Mutational analysis of a nanobody designed against a HicB family antitoxin

The target was a HicB family antitoxin of a type II toxin-antitoxin system from Candidatus Shapirobacteria, possibly a single domain of the protein. The binding site lay across a set of strands, their adjoining loops and a neighbouring helix. All structures and binding changes described here were computed, and none was measured experimentally.

Target sequence: METKVLNYHIIITPEKLNGKTVYNAYSPTLGVADWGKTAELAISNVKEAIECHLESLNKNKEPIPVEEVSDFMIAYTSVSLTSKHTPDFI

Starting nanobody (121 residues): QVQLVESGGRLVQTGGSLRLSCAASGDTSGVFRMGWFRQAPGKEREFVAAIILSGGRTYYADSVAGRFTISRDNAKNTVALQMNSLKPEDTAIYYCAATAPTSRGRLDDYWGQGTQVTVSS

Predicted structure:
């Protein structure tokens, strides 16, 4: 029996529901999600959901999607927009 | 595109029970959450309940906690809202919602046309 450690990027999206903020957690590679009242709880819950998902794939002998640490980076850049009229930001 | 069809809304007496149903069809591959919102006349739409499809975790608005239960049937792409101990304040159009992520990291919500629930005194 051998344990393998797999890493997955998680997107956390805050959402206001009836004036309260909840946190959605989503794995793009696996299509697995969960939620929590804090970002930390959302991450913990999606970890459990991912573990269950991977166990199901393994039991059914389906391929396990993986990520390499270097395959994905998030970066931010700032740009300036000058306009005479307010653009329709969507 | 996700299409959502609600059913089950009707007139009930205070203290009564009602079960709403929502069937999803179309391209549901990105949907990770389904839920219910409601809108009473002259009020903003408010959140009622949601269920996360990958693990079945639920959450509820404070106003309905303990009285309403959301559930799903994965084989039929259907979610249901069991509504117990109904109050006149629960009178509203109830909308089914499905949520998917966008490429921009935001959330897309898809909505049904709504089903009317009326709770009489």
């Amino acid at each position: 029996m051998e344990t393998k450690v797999l890493n997955y990027h998680i997107i956390i999206t805050p959402e206001k529901l009836n004036g309260k903020t909840v946190y959605n957690a989503y794995s793009p590679t696996l299509g697995v999600a969960d939620w929590g009242k804090t970002a930390e709880l959302a991450i913990s819950n999606v970890k459990e959901a991912i573990e269950c998902h991977l166990e199901s794939l393994n039991k059914n002998k389906e391929p396990i999607p993986v990520e390499e640490v270097s395959d994905f980076m998030i970066a931010y850049t700032s740009v300036s927009l000058t306009s005479k009229h307010t653009p329709d930001f969507i | 595109q996700v299409q959502l069809v609600e059913s089950g809304g009707r007139l009930v007496q205070t203290g009564g029970s009602l079960r709403l149903s929502c069937a999803a069809s179309g391209d549901t591959s990105g949907v990770f959450r389904m839920g219910w919102f409601r809108q009473a006349p002259g009020k903003e739409r408010e959140f009622v309940a949601a269920i996360i499809l990958s693990g079945g975790r639920t959450y509820y608005a404070d106003s309905v906690a303990g009285r309403f239960t959301i559930s799903r049937d994965n084989a039929k792409n259907t979610v249901a809202l069991q509504m117990n101990s109904l109050k006149p304040e629960d009178t509203a159009i109830y909308y089914c919602a499905a949520t998917a992520p966008t490429s921009r990291g935001r959330l897309d919500d898809y909505w049904g046309q709504g089903t009317q629930v009326t709770v009489s005194s």

Residues are numbered sequentially along each chain, not by an antibody scheme. In the starting model, binder Arg33 in CDR1 paired with target Glu15, while Ile52, Ser54, Arg57 and Tyr59 in CDR2 gathered around the target strand running from Val32 to Trp35. The framework met target Leu17, Asn18 and Lys20, and CDR3 reached target Thr13, Tyr26 and Ile90. All mutations were in the binder, and each trial was built on and compared with the best design so far.

Trial 1 combined R33M, S54A and Y59F and gave a large predicted loss. Binder Arg33 had formed a salt bridge with target Glu15 and a hydrogen bond to Asn24, Ser54 had bonded to the target's Ala33 backbone, and Tyr59 had rested on target Leu17, Val22 and Trp35. Each mutation removed a polar group, but no reliable complex emerged to show which mattered.

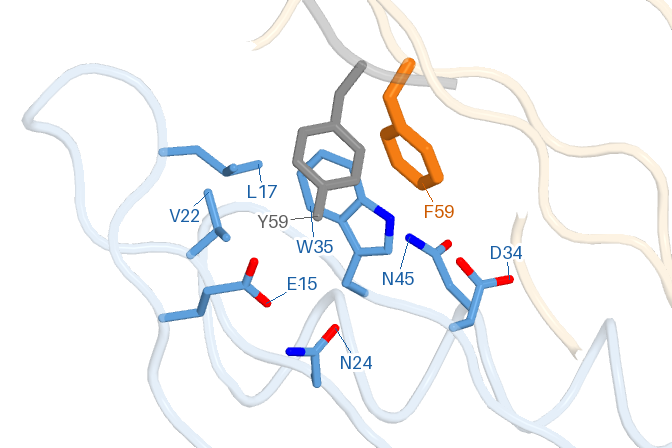
Y59F with target Leu17, Val22 and Trp35; in close-ups the old side chain is gray, the new one orange and target residues blue. Dashes in these pictures mark polar contacts in a single prediction; some don't hold up in repeat predictions, and the text doesn't count them.

In trial 2, I52Q and S54M were expected to reduce affinity. Binder Ile52 had covered target Ala33, Asp34 and Trp35, whereas glutamine hydrogen-bonded to Asp34 and Asn45. Met54 traded the serine's backbone bond for contact with target Ala49 and Cys52 in the helix. The binder shifted and its Arg57 lost packing against target Asp34 and Trp35, suggesting that the longer side chains fitted only by disturbing their neighbours.

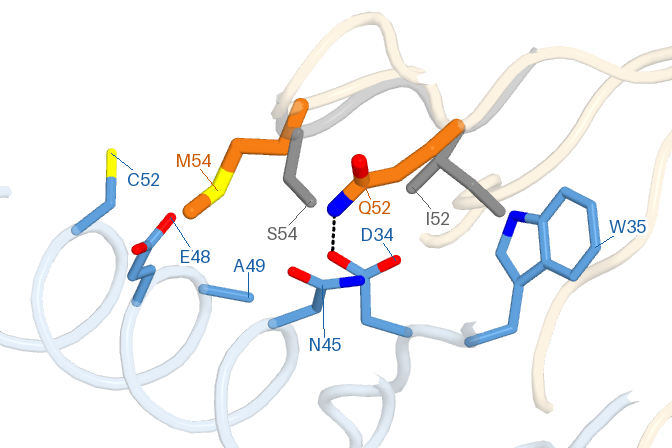
I52Q and S54M with target Asp34, Asn45, Ala49 and Cys52, the old binder superimposed on the new pose.

Trial 3, with Y59F, R106T and L107G, produced a predicted loss. Phenylalanine kept the tyrosine's packing partners. In CDR3, Thr106 exchanged a hydrogen bond to the target's Ile90 backbone for one to Asn24 and took up contact with Thr13, which Gly107 no longer reached. These modest exchanges did not clearly explain the loss.

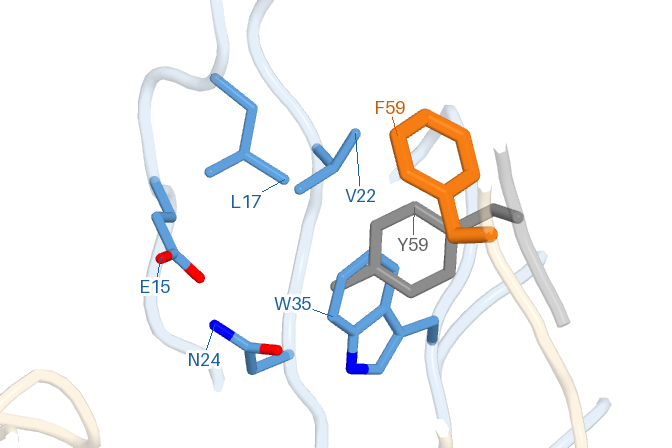
Y59F with target Leu17, Val22 and Trp35.

A large predicted loss followed R57W and P101A in trial 4, and the binder could not be placed reliably. Binder Arg57 had formed salt bridges with target Asp34 and Glu48 and a hydrogen bond to Asn45, while Pro101 had lain against target Tyr26. A bulky, neutral indole was probably a poor match for the acidic patch, although the proline change may have contributed.

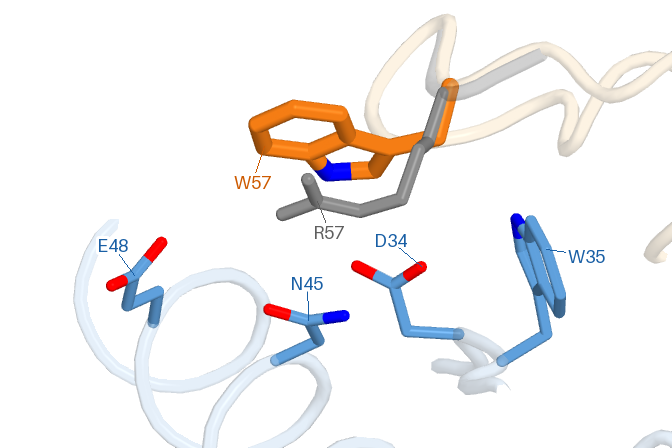
R57W with target Asp34, Trp35, Asn45 and Glu48, the variant superimposed on the earlier pose.

Trial 5 paired I52D with Y59F, which was expected to reduce affinity sharply. No dependable pose was obtained. Aspartate would replace a hydrophobic contact with a negative charge beside target Asp34, a plausible source of repulsion, though its effect was not separated from removal of the Tyr59 hydroxyl.

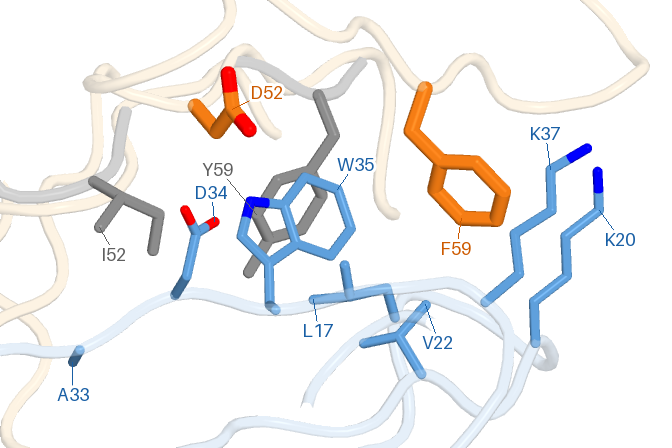
Y59F and I52D with target Val22, Ala33, Asp34 and Trp35.

R33Q and R104T, in trial 6, left predicted binding essentially unchanged. Binder Gln33 gave up the arginine's bonds to target Glu15 and Asn24 and hydrogen-bonded to Trp35. Arg104 in CDR3 had only grazed target Ile90, and threonine made no lasting contact. The binder shifted, and its Ser54 bonded to the backbone of target Ala49 and His53 instead of Ala33. The Glu15 salt bridge thus appeared replaceable when other polar contacts compensated. The starting sequence remained the best design so far.

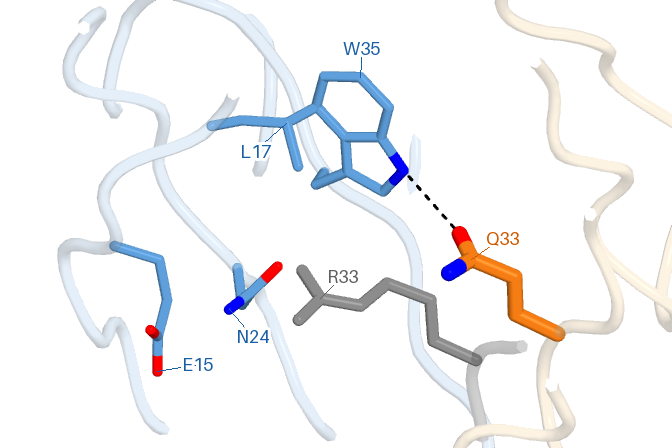
R33Q with target Glu15, Asn24 and Trp35.

Trial 7 introduced R57K and R104G, with a predicted loss. Binder Lys57 retained the links to target Glu48 and Asn45 but not the salt bridge to Asp34, and Gly104 stayed clear of the target. Binder Ser54 and Arg106 also lost their backbone bonds. Positive charge alone seemed insufficient at position 57, perhaps because lysine's compact amino group cannot span the patch as a guanidinium can.

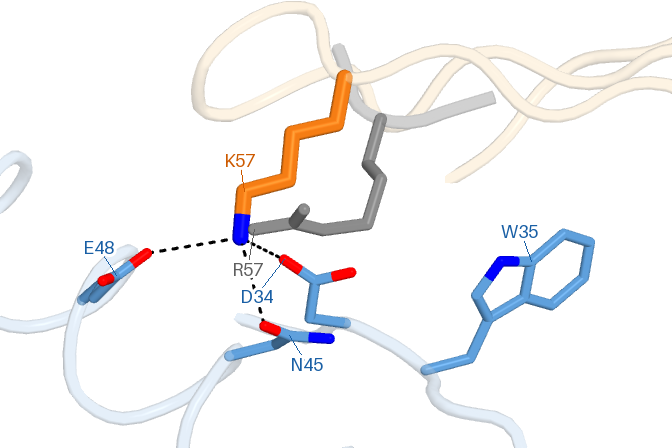
R57K with target Asp34, Asn45 and Glu48.

In trial 8, R57G and Y59N were expected to reduce affinity greatly. Glycine abandoned all of the arginine's contacts, and binder Asn59 kept target Trp35 but no longer reached Leu17 or Val22. New packing of binder Arg33 and Ala50 on that tryptophan apparently could not make up for the lost charge pairing and aromatic surface.

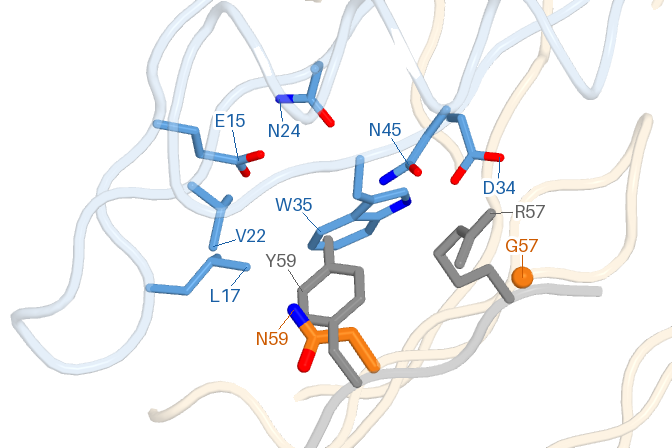
Y59N and R57G with target Leu17, Val22, Asp34, Trp35 and Asn45.

The CDR3 mutations R104L and L107F gave a predicted loss in trial 9. Binder Leu104 settled on target Ile11, and Phe107 added target Tyr26 to the leucine's contact with Thr13. However, binder Arg106 lost its bond to the target's Ile90 backbone. The added hydrophobic contact brought no net benefit, and the contacts left the reason uncertain.

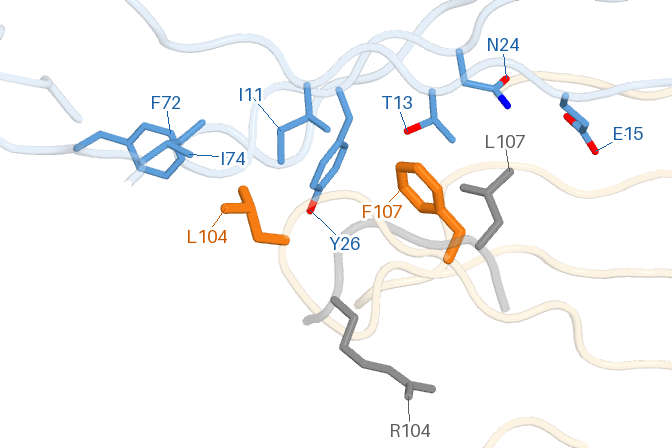
L107F and R104L with target Ile11, Thr13 and Tyr26.

Trial 10 tested R57Q and R104Y, a pair expected to reduce affinity. Binder Gln57 made no persistent contact, and Tyr104 only brushed target Ile11. Binder Tyr59 gained a bond to the target's Trp35 backbone but left Leu17, and Arg106 again released Ile90. Being shorter and uncharged, glutamine was probably unable to stand in for arginine between target Asp34 and Glu48.

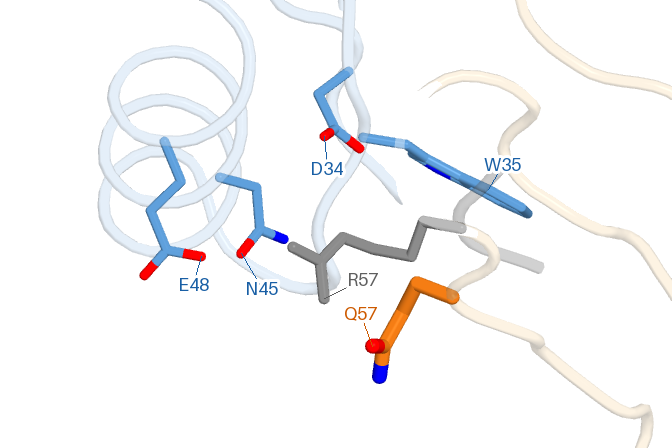
R57Q with target Asp34, Asn45 and Glu48.

For R33G, Y59L and G105L in trial 11, the result was a predicted loss. Glycine removed the bonds to target Glu15 and Asn24, and binder Leu59 touched only Val22. Leu105, replacing a glycine that had scarcely met the target, packed on its Ile11 and Tyr26 and made a backbone bond to Asn24. These additions were apparently outweighed by the contacts lost, and perhaps by binder Asp108 approaching the similarly charged target Glu15.

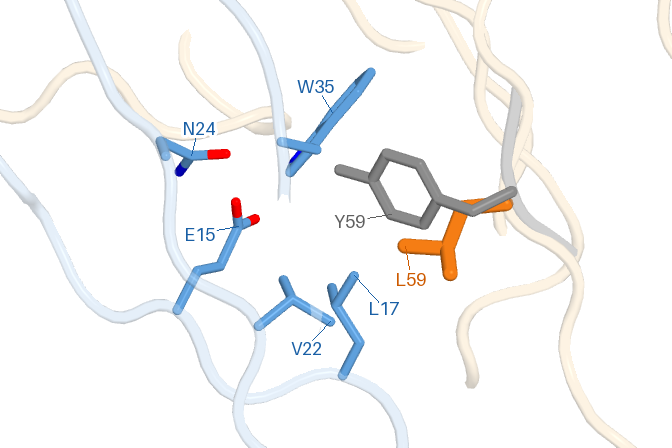
Y59L with target Leu17, Val22 and Trp35.

Trial 12 combined F32V, R33S and R57N and was expected to reduce affinity severely, with no credible complex formed. Binder Phe32 in CDR1 had packed against target Asn24 and Ala33. Shrinking it while replacing both arginines with short, neutral residues probably left too little to hold the acidic surface.

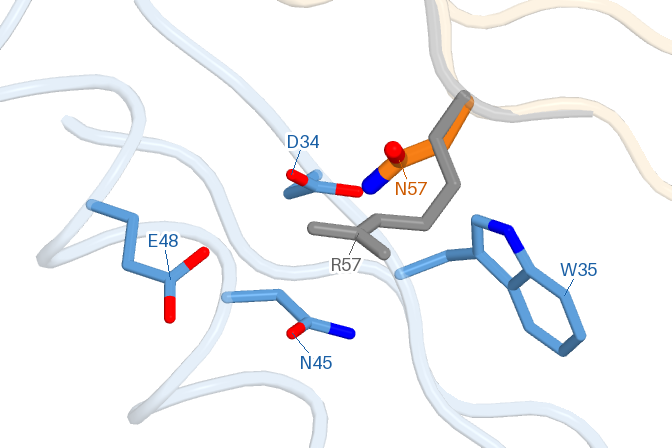
R57N with target Asp34, Asn45 and Glu48, the variant superimposed on the earlier pose.

In trial 13, R33V and R57K caused a large predicted loss and yielded no reliable pose. Valine could offer neither the arginine's bonds to target Glu15 and Asn24 nor the alternative bond made by glutamine. The outcome was poorer than with R57K in trial 7, suggesting a further cost at position 33, though the trials also differed at position 104.

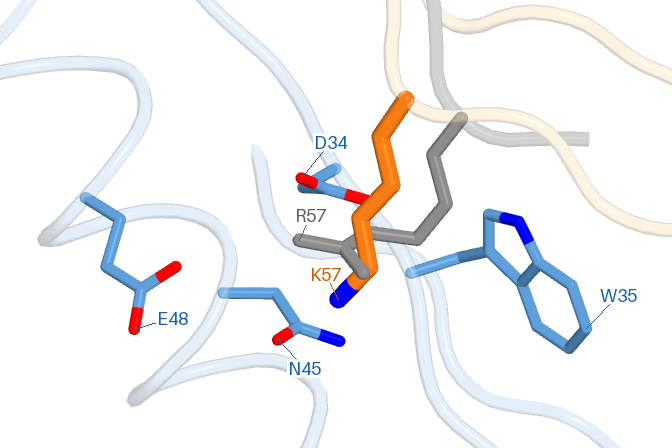
R57K with target Asp34, Trp35, Asn45 and Glu48.

Trial 14 brought together S54A, P101N and L107I and gave a predicted gain. Binder Ala54 lost the serine's backbone bond but nestled between target Val32 and Ala49, a nonpolar spot suited to a methyl group. Asn101 kept the proline's packing on target Tyr26 and added a hydrogen bond to it, while Ile107 left target Thr13 and barely reached Asn24. Target Trp35 lost contact with binder Ile52 and Arg57 but gained Arg33, Phe47 and Ala50, and binder Tyr59 now hydrogen-bonded to target Asp34 and the Trp35 backbone. No single mutation could be credited, and S54A had also been part of the loss in trial 1. All three were carried forward in the new best design so far.

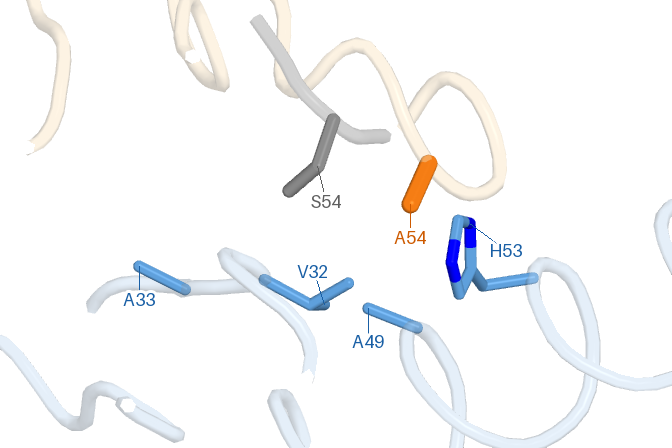
S54A with target Val32, Ala33, Ala49 and His53.

On this background, R33Y, I52L and G55T in trial 15 were expected to reduce affinity markedly. Binder Tyr33 hydrogen-bonded to target Asn24 and Trp35 but could not form the Glu15 salt bridge. Leu52 packed on target Asp34 as isoleucine had. Thr55 in CDR2 pressed against target Ala49 and Cys52, where glycine had hardly made contact, and binder Arg57 lost its bond to target Asn45. The missing charge pair or added bulk near the helix may have been responsible.

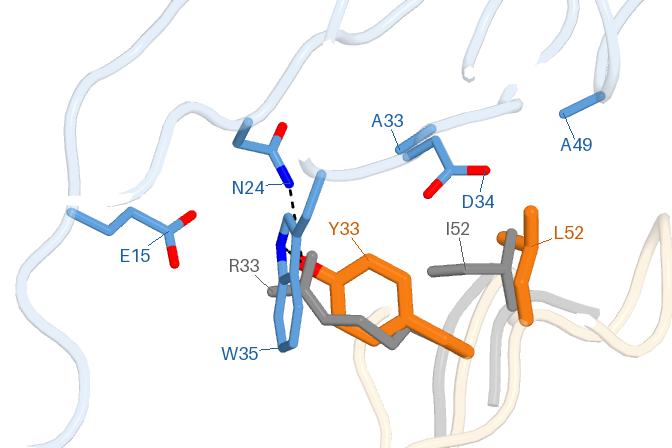
R33Y and I52L with target Glu15, Asn24, Asp34 and Trp35.

Trial 16, comprising R33V, G55V and Y59L, produced a large predicted loss with no trustworthy pose. The aliphatic replacements could not reproduce the bonds from binder Arg33 to target Glu15 and Asn24, or from Tyr59 to target Asp34 and Trp35. Valine at position 55, branched like threonine, may also have crowded the helix or strained the loop.

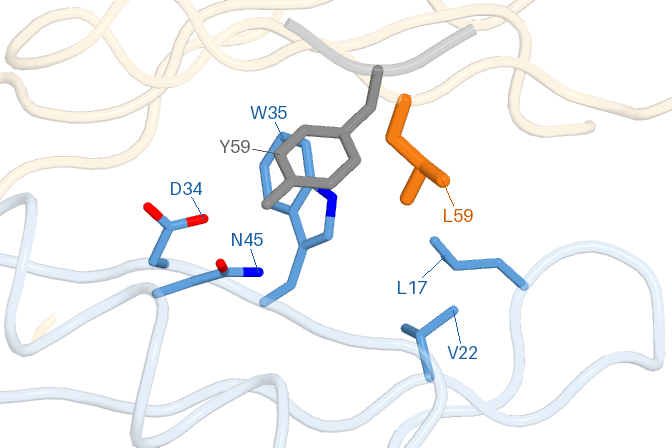
Y59L with target Val22, Asp34 and Trp35.

R33I, A54S and R57K were expected to reduce affinity strongly in trial 17, where the complex again could not be modelled reliably. Serine returned a hydroxyl to the spot beside target Val32 and Ala49, but the starting design had accommodated it. Replacing both arginines, as in trial 13, was the likelier cause.

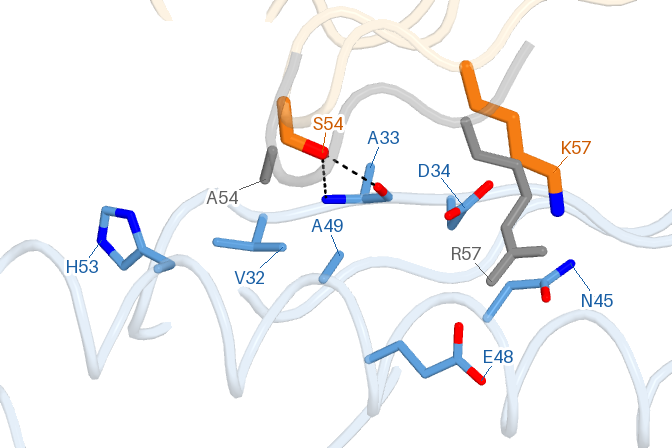
A54S and R57K with target Val32, Asp34, Glu48 and Ala49.

In trial 18, G105N and I107A were expected to enhance affinity. Binder Asn105 lightly touched target Pro28, where glycine had made no stable contact, and Ala107 gave up the isoleucine's marginal contact with target Asn24. Such small differences did not explain the gain, which may have involved the shape of CDR3. Both mutations were retained.

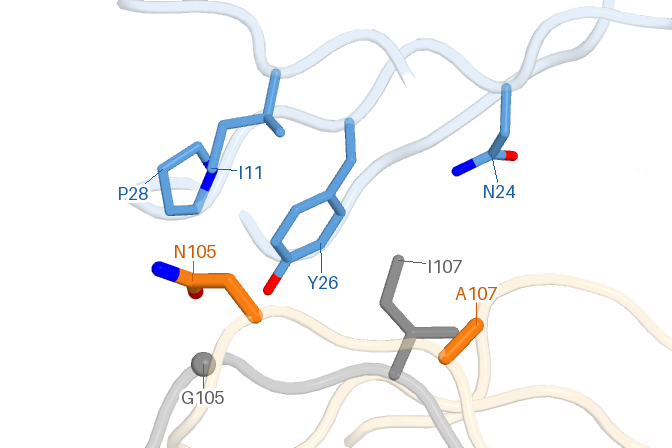
I107A and G105N with target Asn24, Tyr26 and Pro28.

The trial 18 design was the best overall, differing from the start by S54A, P101N, G105N and L107A. It showed a large predicted gain over the starting nanobody, although confidence in its modelled interface was only moderate.

Final nanobody: QVQLVESGGRLVQTGGSLRLSCAASGDTSGVFRMGWFRQAPGKEREFVAAIILAGGRTYYADSVAGRFTISRDNAKNTVALQMNSLKPEDTAIYYCAATANTSRNRADDYWGQGTQVTVSS

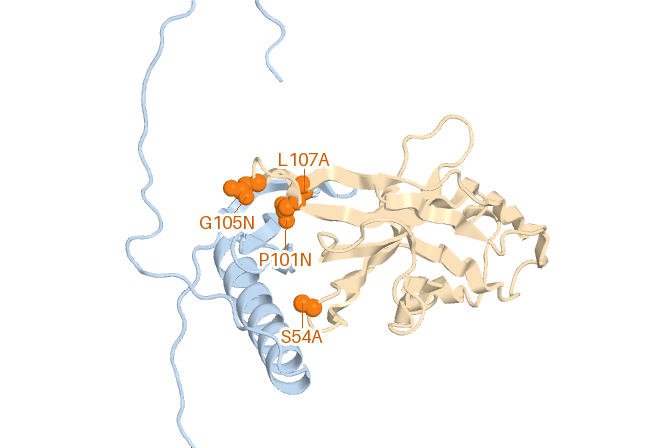
The final complex, with the target in pale blue, the binder in pale orange and side chains that differ from the start as orange spheres.

Overall, the predictions favored a binder that enclosed target Trp35 and answered the surrounding acidic residues, although mutations were always tested in groups and individual preferences remain inferences. Arginine at binder position 57 bridged target Asp34 and Glu48, and every variant replacing it, even with lysine, showed a predicted loss. Tyrosine at 59 supplied both a ring for target Trp35 and a hydroxyl for hydrogen bonding. Position 33 favored a long polar side chain, either arginine reaching target Glu15 or, in a shifted pose, glutamine. Binder Phe32, Phe47, Ala50 and Ile52 provided nonpolar packing, and Asp62 paired with target Lys20.

The favored design also had small residues facing the helix, Ala54 and Gly55, together with Asn101 against target Tyr26, Asn105 and a small Ala107 in CDR3. The predictions argued against negative charge near target Asp34, bulk at binder positions 54 and 55, hydrophobic or very short residues at 33, and enlarging CDR3 side chains merely to add hydrophobic contact.